Fitting a helical minibinder to a greasy patch with a charged rim

This site posed a problem of mixed chemistry. Leucines, isoleucines and aromatic rings lay close to lysines, arginines and glutamates, so a binder had to cover hydrocarbon while leaving the neighboring charges with water or a suitable partner. The target was a plant protein containing a bifunctional inhibitor/lipid transfer protein/seed storage helical domain.

Target sequence: MGRKRRSSGTAGMQLLVLWLVMRGAWDVAALTPGQCKEERNRIEEACRSSFLAKQNVSPACCQRVRVTHFVECICPISPKLASLIRAYGVKRLVGEIRRCGGTIPRNYKCGSITTPP

Starting binder, 83 residues: QEEEEEEEADDDDDDDADFVQFLFQMFMMRERLRLQALEAAGAGAAEIAEARARYRRMMREFEKFMREMEEKRRRRAKKKKKQ

Every structure and binding effect here was inferred by computation, and none was observed in an experiment.

The binder's first helix made most of the contacts, with acidic residues facing the target's K37, R40 and K80, followed by a hydrophobic stretch. Its second helix reached the target around S83 to Y88. All mutations were in the binder, and each design was built on and compared with the baseline, the best design up to that point.

1. The binder bearing F19H, L23N and R34K was predicted to stick far worse than the baseline. F19 had rested against the target's R40, I43, I74 and I77, L23 against L81, and R34 near the like-charged R92. No reliable pose emerged. Putting polar groups on two hydrophobic contacts probably cost more than exchanging one positive residue for another.

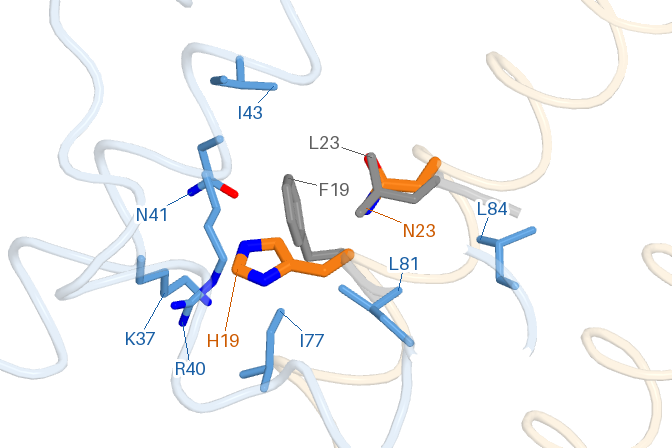
F19H and L23N are overlaid on the earlier pose near target R40, I43, I77 and L81, with old side chains gray, new ones orange and target residues blue. Dashes in these pictures mark polar contacts in a single prediction; only those that persist from model to model count as bonds in the text.

2. D12N with F22L was classed as roughly neutral for predicted affinity, so the baseline stood. Position 12 had no lasting contact either way. F22 had lain against the target's E44, C47 and F51, while leucine kept only E44. The binder's R30 picked up F51 as a few other contacts lapsed, and the smaller hydrophobic residue seemed tolerable.

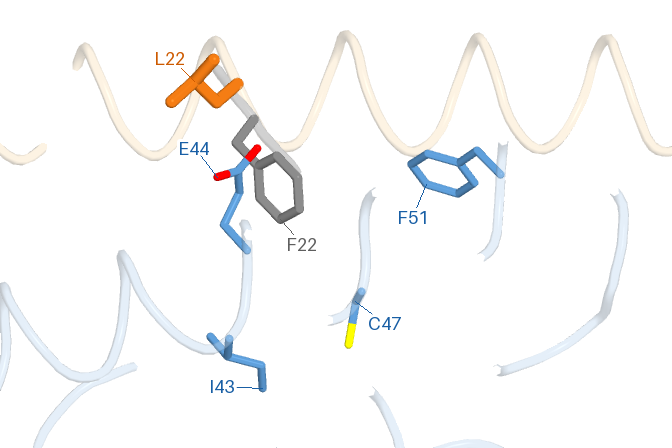
F22L is shown with target I43, E44, C47 and F51.

3. Relative to the baseline, D15W and F22Y made the modelled interaction weaker. Tryptophan lay along the target's K37, R40 and I77 but gave up the aspartate's salt bridges to K37 and R40. Tyrosine kept E44 and hydrogen-bonded to the target's C47 backbone, but lost F51. The new contacts apparently did not repay those losses.

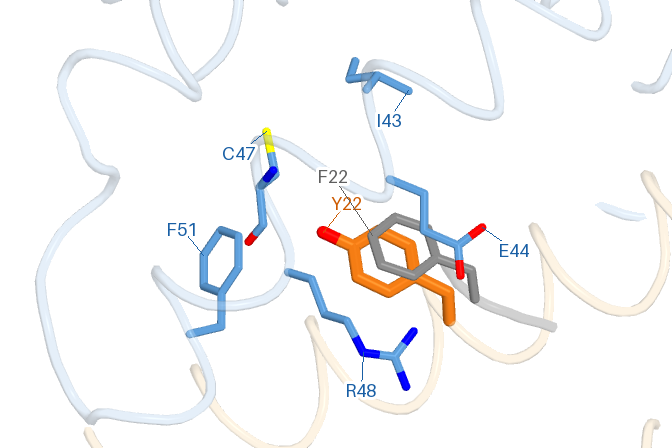
F22Y is shown with target E44, C47, R48 and F51.

4. Against the target, the D13Y, F19E and K72E variant performed far worse than the baseline in the predictions, with no dependable pose. D13 had formed a salt bridge with the target's K80, and K72 had sat near that same positive charge. Reversing K72 might have eased repulsion, but the design also removed the bridge and put a carboxylate where F19 had covered isoleucines.

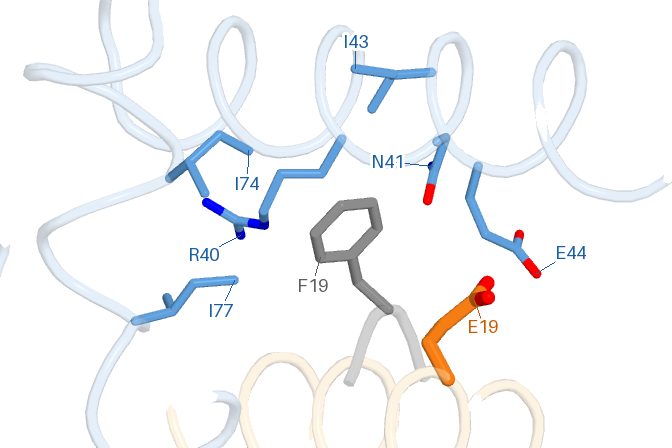
F19E is shown with target R40, I43, I74 and I77.

5. My read on E31M with K72Q was a probable loss in predicted affinity. Methionine traded a salt bridge with the target's R92 for contact with Y88, and glutamine removed the positive charge near K80. The pose shifted, and the binder's D16 and F19 both left target I77, which may have outweighed any relief from repulsion.

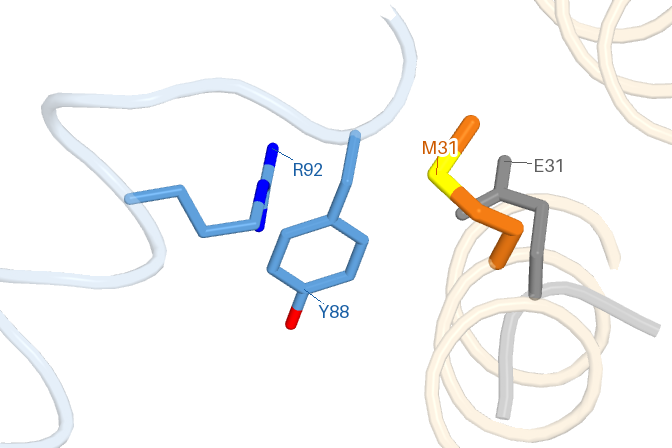
E31M is shown with target Y88 and R92.

6. The binder bearing D12H, F22A and E61M was expected to hold the target less well than the baseline. It adopted a different pose, with histidine against the target's R6. Alanine retained none of F22's contacts, and methionine lost E61's hydrogen bond to target S83. Position 22 might have needed at least leucine's bulk, though the new pose clouded that reading.

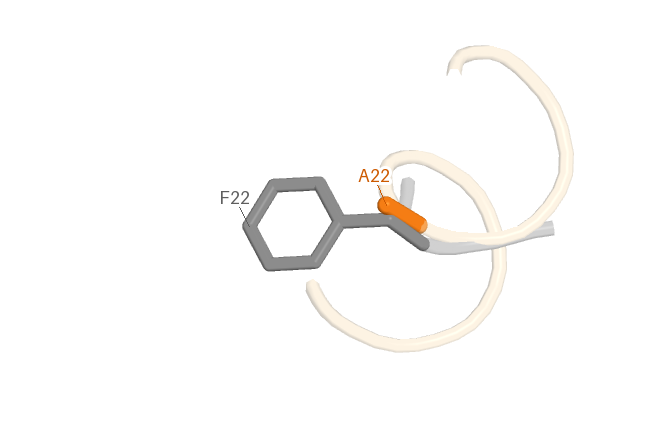
F22A is shown with the old binder overlaid on the new pose and no target residue near enough to draw.

7. D13Y, E31L and E61Q together were classed as strongly reducing predicted affinity. The original acids had engaged the target's K80, R92 and S83, respectively, and without them the binder could not be placed with confidence. Since the central phenylalanines were untouched, this suggested that charge pairing also mattered.

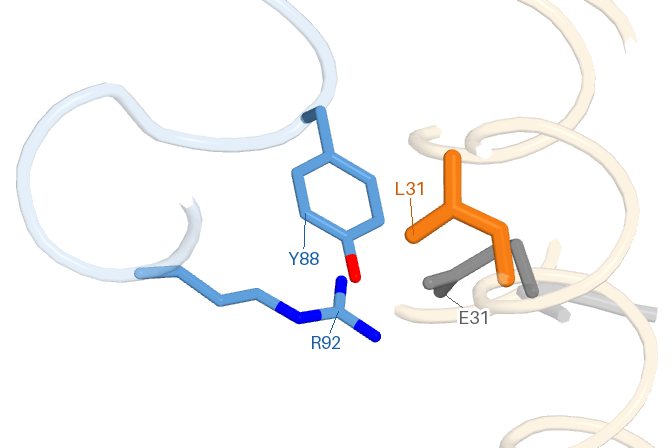
E31L is overlaid on the earlier pose beside target Y88 and R92.

8. Relative to the baseline, F19D and Q25L made the computed interaction much weaker, and the pose became uncertain. Q25 had only grazed the target's F51, so F19D was the likelier cause. Even with target R40 nearby, a short, strongly hydrated acid was a poor substitute for a ring covering I43, I74 and I77.

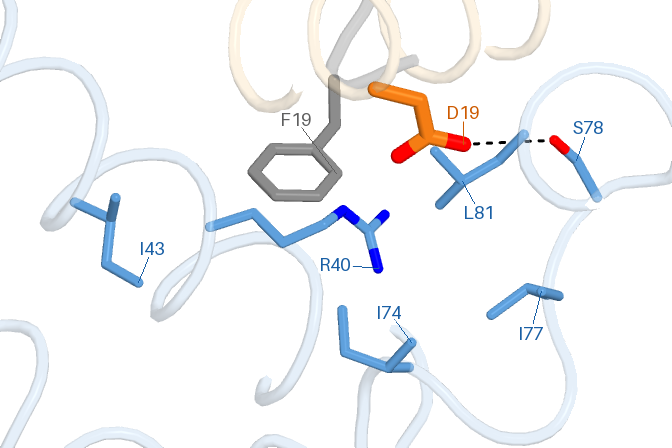
F19D is shown with target R40, I43, I74 and I77.

9. The F27V and E61P variant was predicted to perform far worse than the baseline, and it yielded no trustworthy pose. F27 had spanned the target's L84, Y88 and L93, probably too far for valine. Proline removed the side chain that bonded to target S83 and may have disrupted the second helix. Either could explain the result.

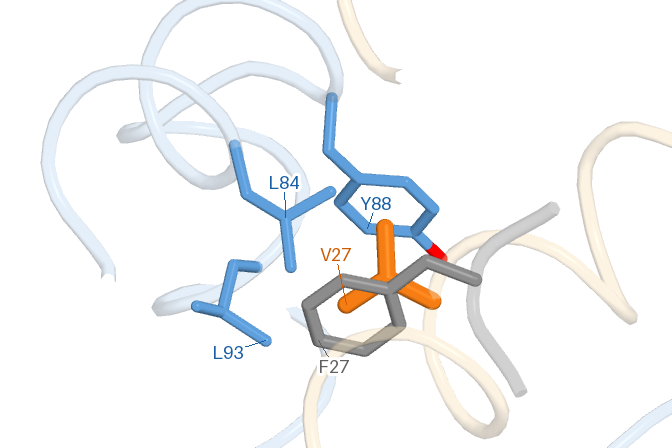
F27V is overlaid on the earlier pose among target L84, Y88 and L93.

10. I read D15Q, F24M and E31K as a likely drop in modelled affinity. Glutamine hydrogen-bonded to the target's K37 but gave up the salt bridges, while methionine preserved contact with L84. Lysine reached the target's Y88 and its backbone, yet turned attraction to R92 into repulsion. Poorer charge matching plausibly outweighed the extra packing gained elsewhere.

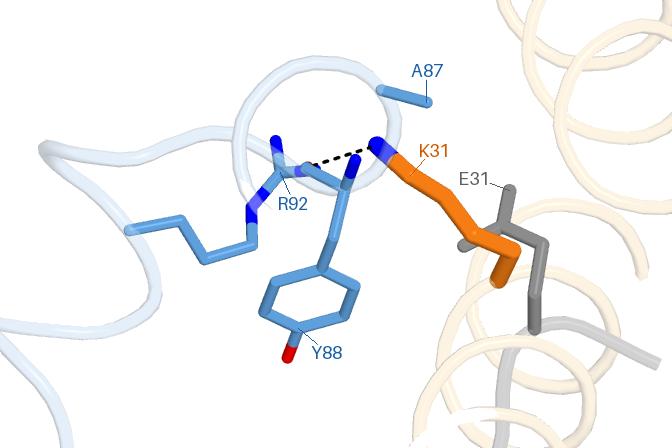
E31K is shown with target A87, Y88 and R92.

11. The binder bearing M26E and M58I was predicted to stick better than the baseline, and both mutations were carried forward. M26 had touched only the target's F51. Glutamate kept that contact, lay along R48 and hydrogen-bonded to the S49 backbone, a sensible match for a loop offering a positive charge and exposed peptide groups. Isoleucine kept target A87 and Y88 but lost L84. The binder's M29 also moved from F51 to L52, R30 reached F51, and R57 bonded to the A87 backbone.

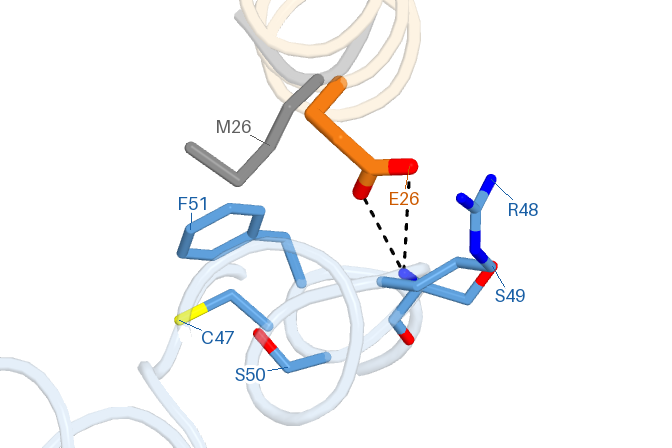
M26E is shown with target R48, S49 and F51.

12. E26M with R34E was classed as lowering predicted affinity from this new baseline. E34 replaced repulsion from the target's R92 with a salt bridge, though it lost contact with Q55. Methionine touched C47 but gave up R48, F51 and the S49 bond, and the binder's R30 lost a hydrogen bond to target Y88. The attractive new charge pair was evidently insufficient.

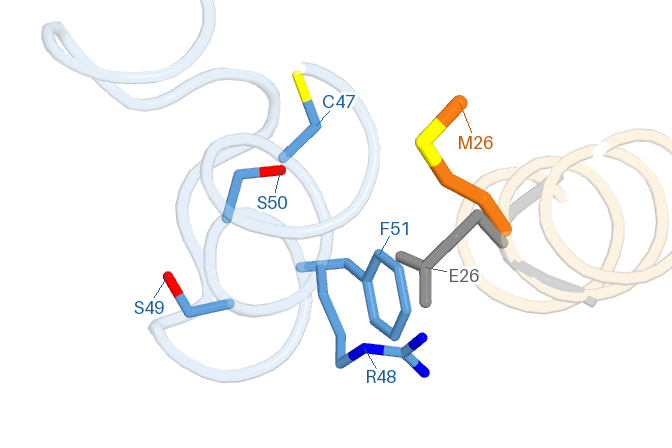
E26M is shown with target C47, R48, S49 and F51.

13. Relative to the baseline, E26Q, L33R and I58M weakened the predicted interaction. R33 kept leucine's contact with the target's L52 and added a backbone hydrogen bond. M58 regained L84, while the binder's R57 lost its bond to A87. Glutamine, though shaped like glutamate, held only target F51, hinting that the loop preferred a negative charge.

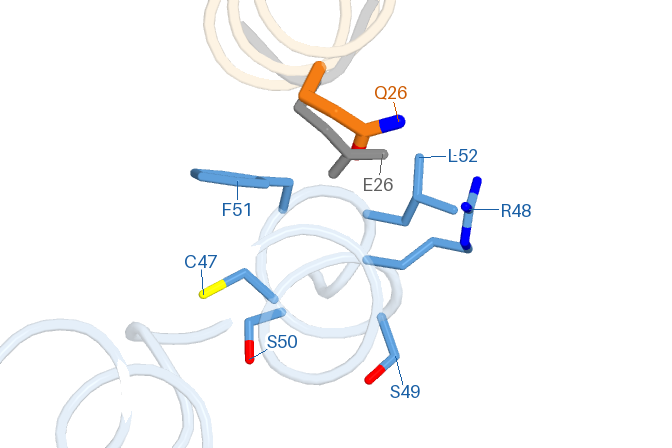
E26Q is shown with target R48, S49, F51 and L52.

14. Against the target, the A9E and D18R variant was computed to perform about on par with the baseline, and it was not kept. Position 9 stayed out of steady contact. Where D18 had merely brushed the target's E44, arginine formed a salt bridge with it and hydrogen-bonded to N41, while the binder's M29 lost L52. Surface polar bonds compete with water, which may explain the lack of gain.

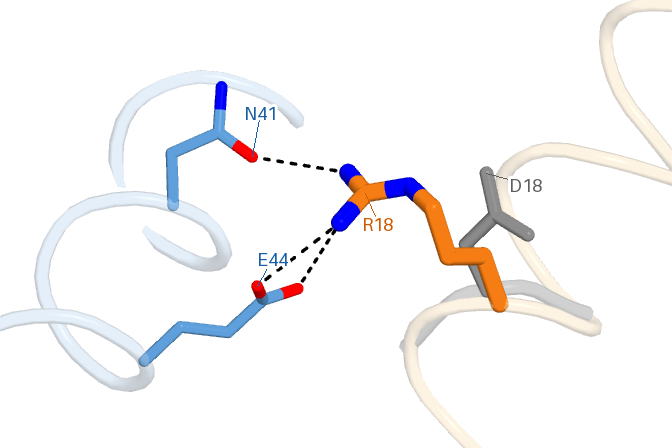
D18R is shown with target N41 and E44.

15. My read on F19G, R30K and L33E was a large loss in expected affinity, with no credible pose. Glycine removed the ring from the target's isoleucine cluster and likely loosened the helix. R30 had lain against target F51 and Y88, hydrogen-bonded to Y88 and paired with E96, a network lysine might not reproduce. Glutamate put a charge beside target L52. The three effects could not be separated.

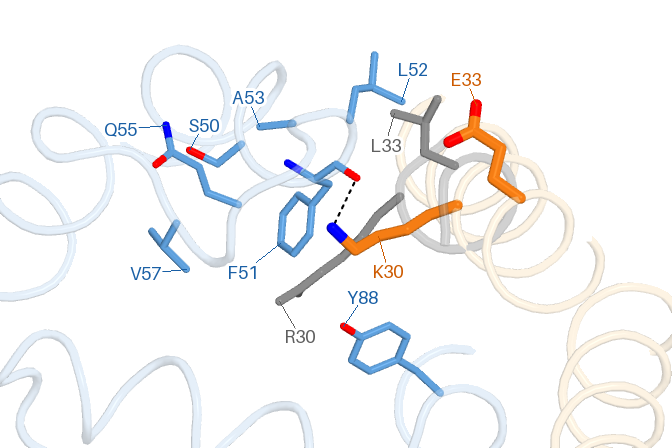
R30K and L33E are shown with target F51, L52, Q55 and Y88.

16. The binder bearing E26M, R34A and I58M was predicted to grip less well than the baseline. Methionine 26 retained only the target's F51, alanine gave up Q55 along with the repulsion from R92, and methionine 58 matched isoleucine's contacts. Every design that replaced E26 had lost the R48 and S49 contacts and fared worse, which supported glutamate without isolating it.

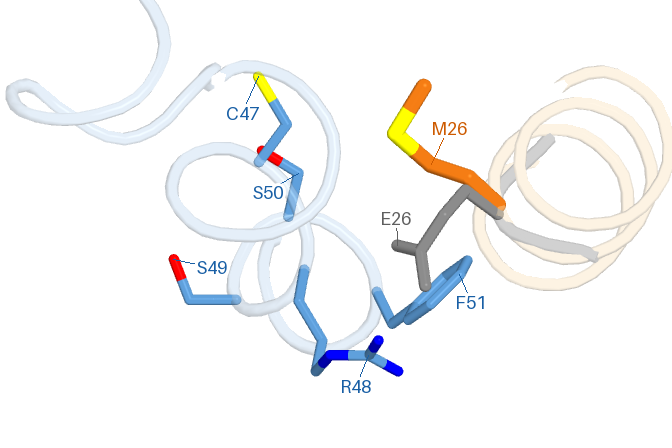
E26M is shown beside target R48, S49, S50 and F51.

17. D15R with V20A was classed as sharply reducing predicted affinity. D15 had paired with the target's K37, whereas arginine found no steady partner in that positive neighborhood. V20 had nestled against target K80 and L81, but alanine only skimmed L81 and L84. Lost charge pairing and thinner packing probably both contributed.

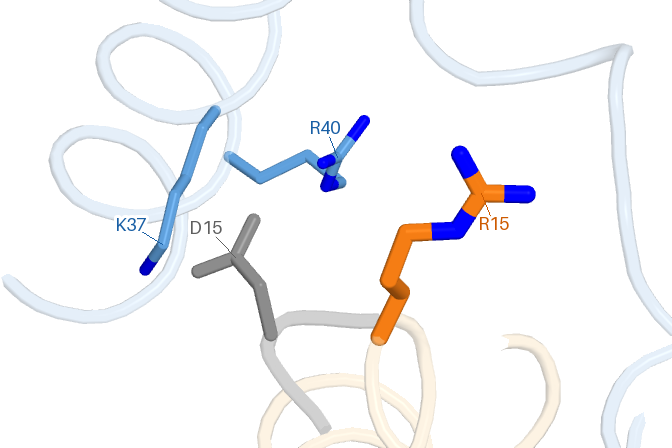
D15R is shown with target K37 and R40.

18. Relative to the baseline, D12E, D16Q and D18R made the predicted interaction stronger, and all were kept. The longer E12 formed a salt bridge with the target's R40, where aspartate had made no lasting contact. Q16 gave up salt bridges to R40 and K80 but stayed against I77 and K80 and hydrogen-bonded to the latter. R18 hardly reached target E44. Given its neutral showing in design 14, the gain more plausibly came from positions 12 and 16.

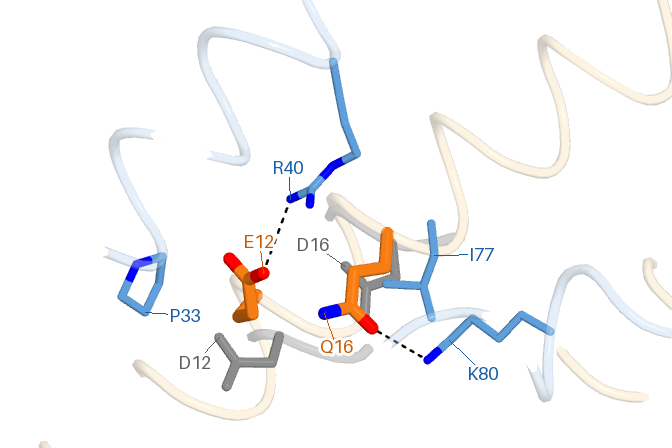
D16Q and D12E are shown with target P33, R40, I77 and K80.

Design 18 was the best overall, combining D12E, D16Q, D18R, M26E and M58I. It was predicted to bind far better than the starting binder, with a confidently modelled interface.

Final binder: QEEEEEEEADDEDDDQARFVQFLFQEFMMRERLRLQALEAAGAGAAEIAEARARYRRIMREFEKFMREMEEKRRRRAKKKKKQ

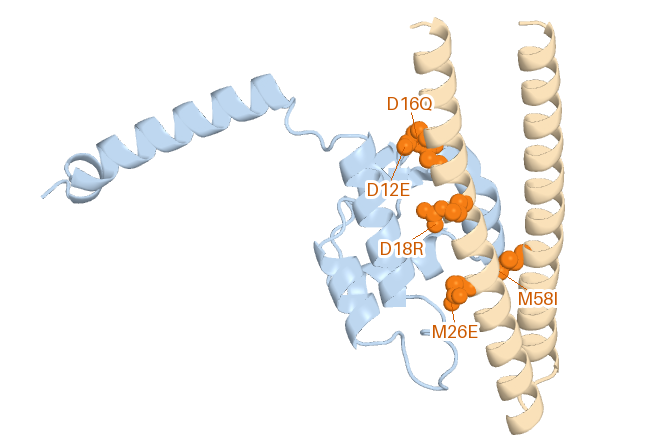
The final complex is shown with the target pale blue, the binder pale orange and side chains that differ from the start as orange spheres.

So what did this target want? Mutations always came in groups, so preferences at single positions remained inferences. The predictions favored a hydrophobic center, with binder F19 on the target's I43, I74 and I77, V20 on L81, and F27 on L84, Y88 and L93. Leucine appeared acceptable at binder position 22, and I58 supported the center from the second helix.

Around the rim, they favored acids at binder positions 12, 13 and 15, facing target R40, K80 and K37, with a hydrogen-bonding glutamine at 16. They also favored E26 at the target's R48 and S49 loop, R30 between F51, Y88 and E96, and keeping E31 and E61 near Y88 and S83. They disfavored designs that made F19 polar or tiny, shrank V20 or F27, put proline in the second helix, or introduced positive charge at 15 or 31. An added salt bridge was no guarantee of predicted gain, and the designs that advanced kept the central phenylalanines while refining the polar contacts around them.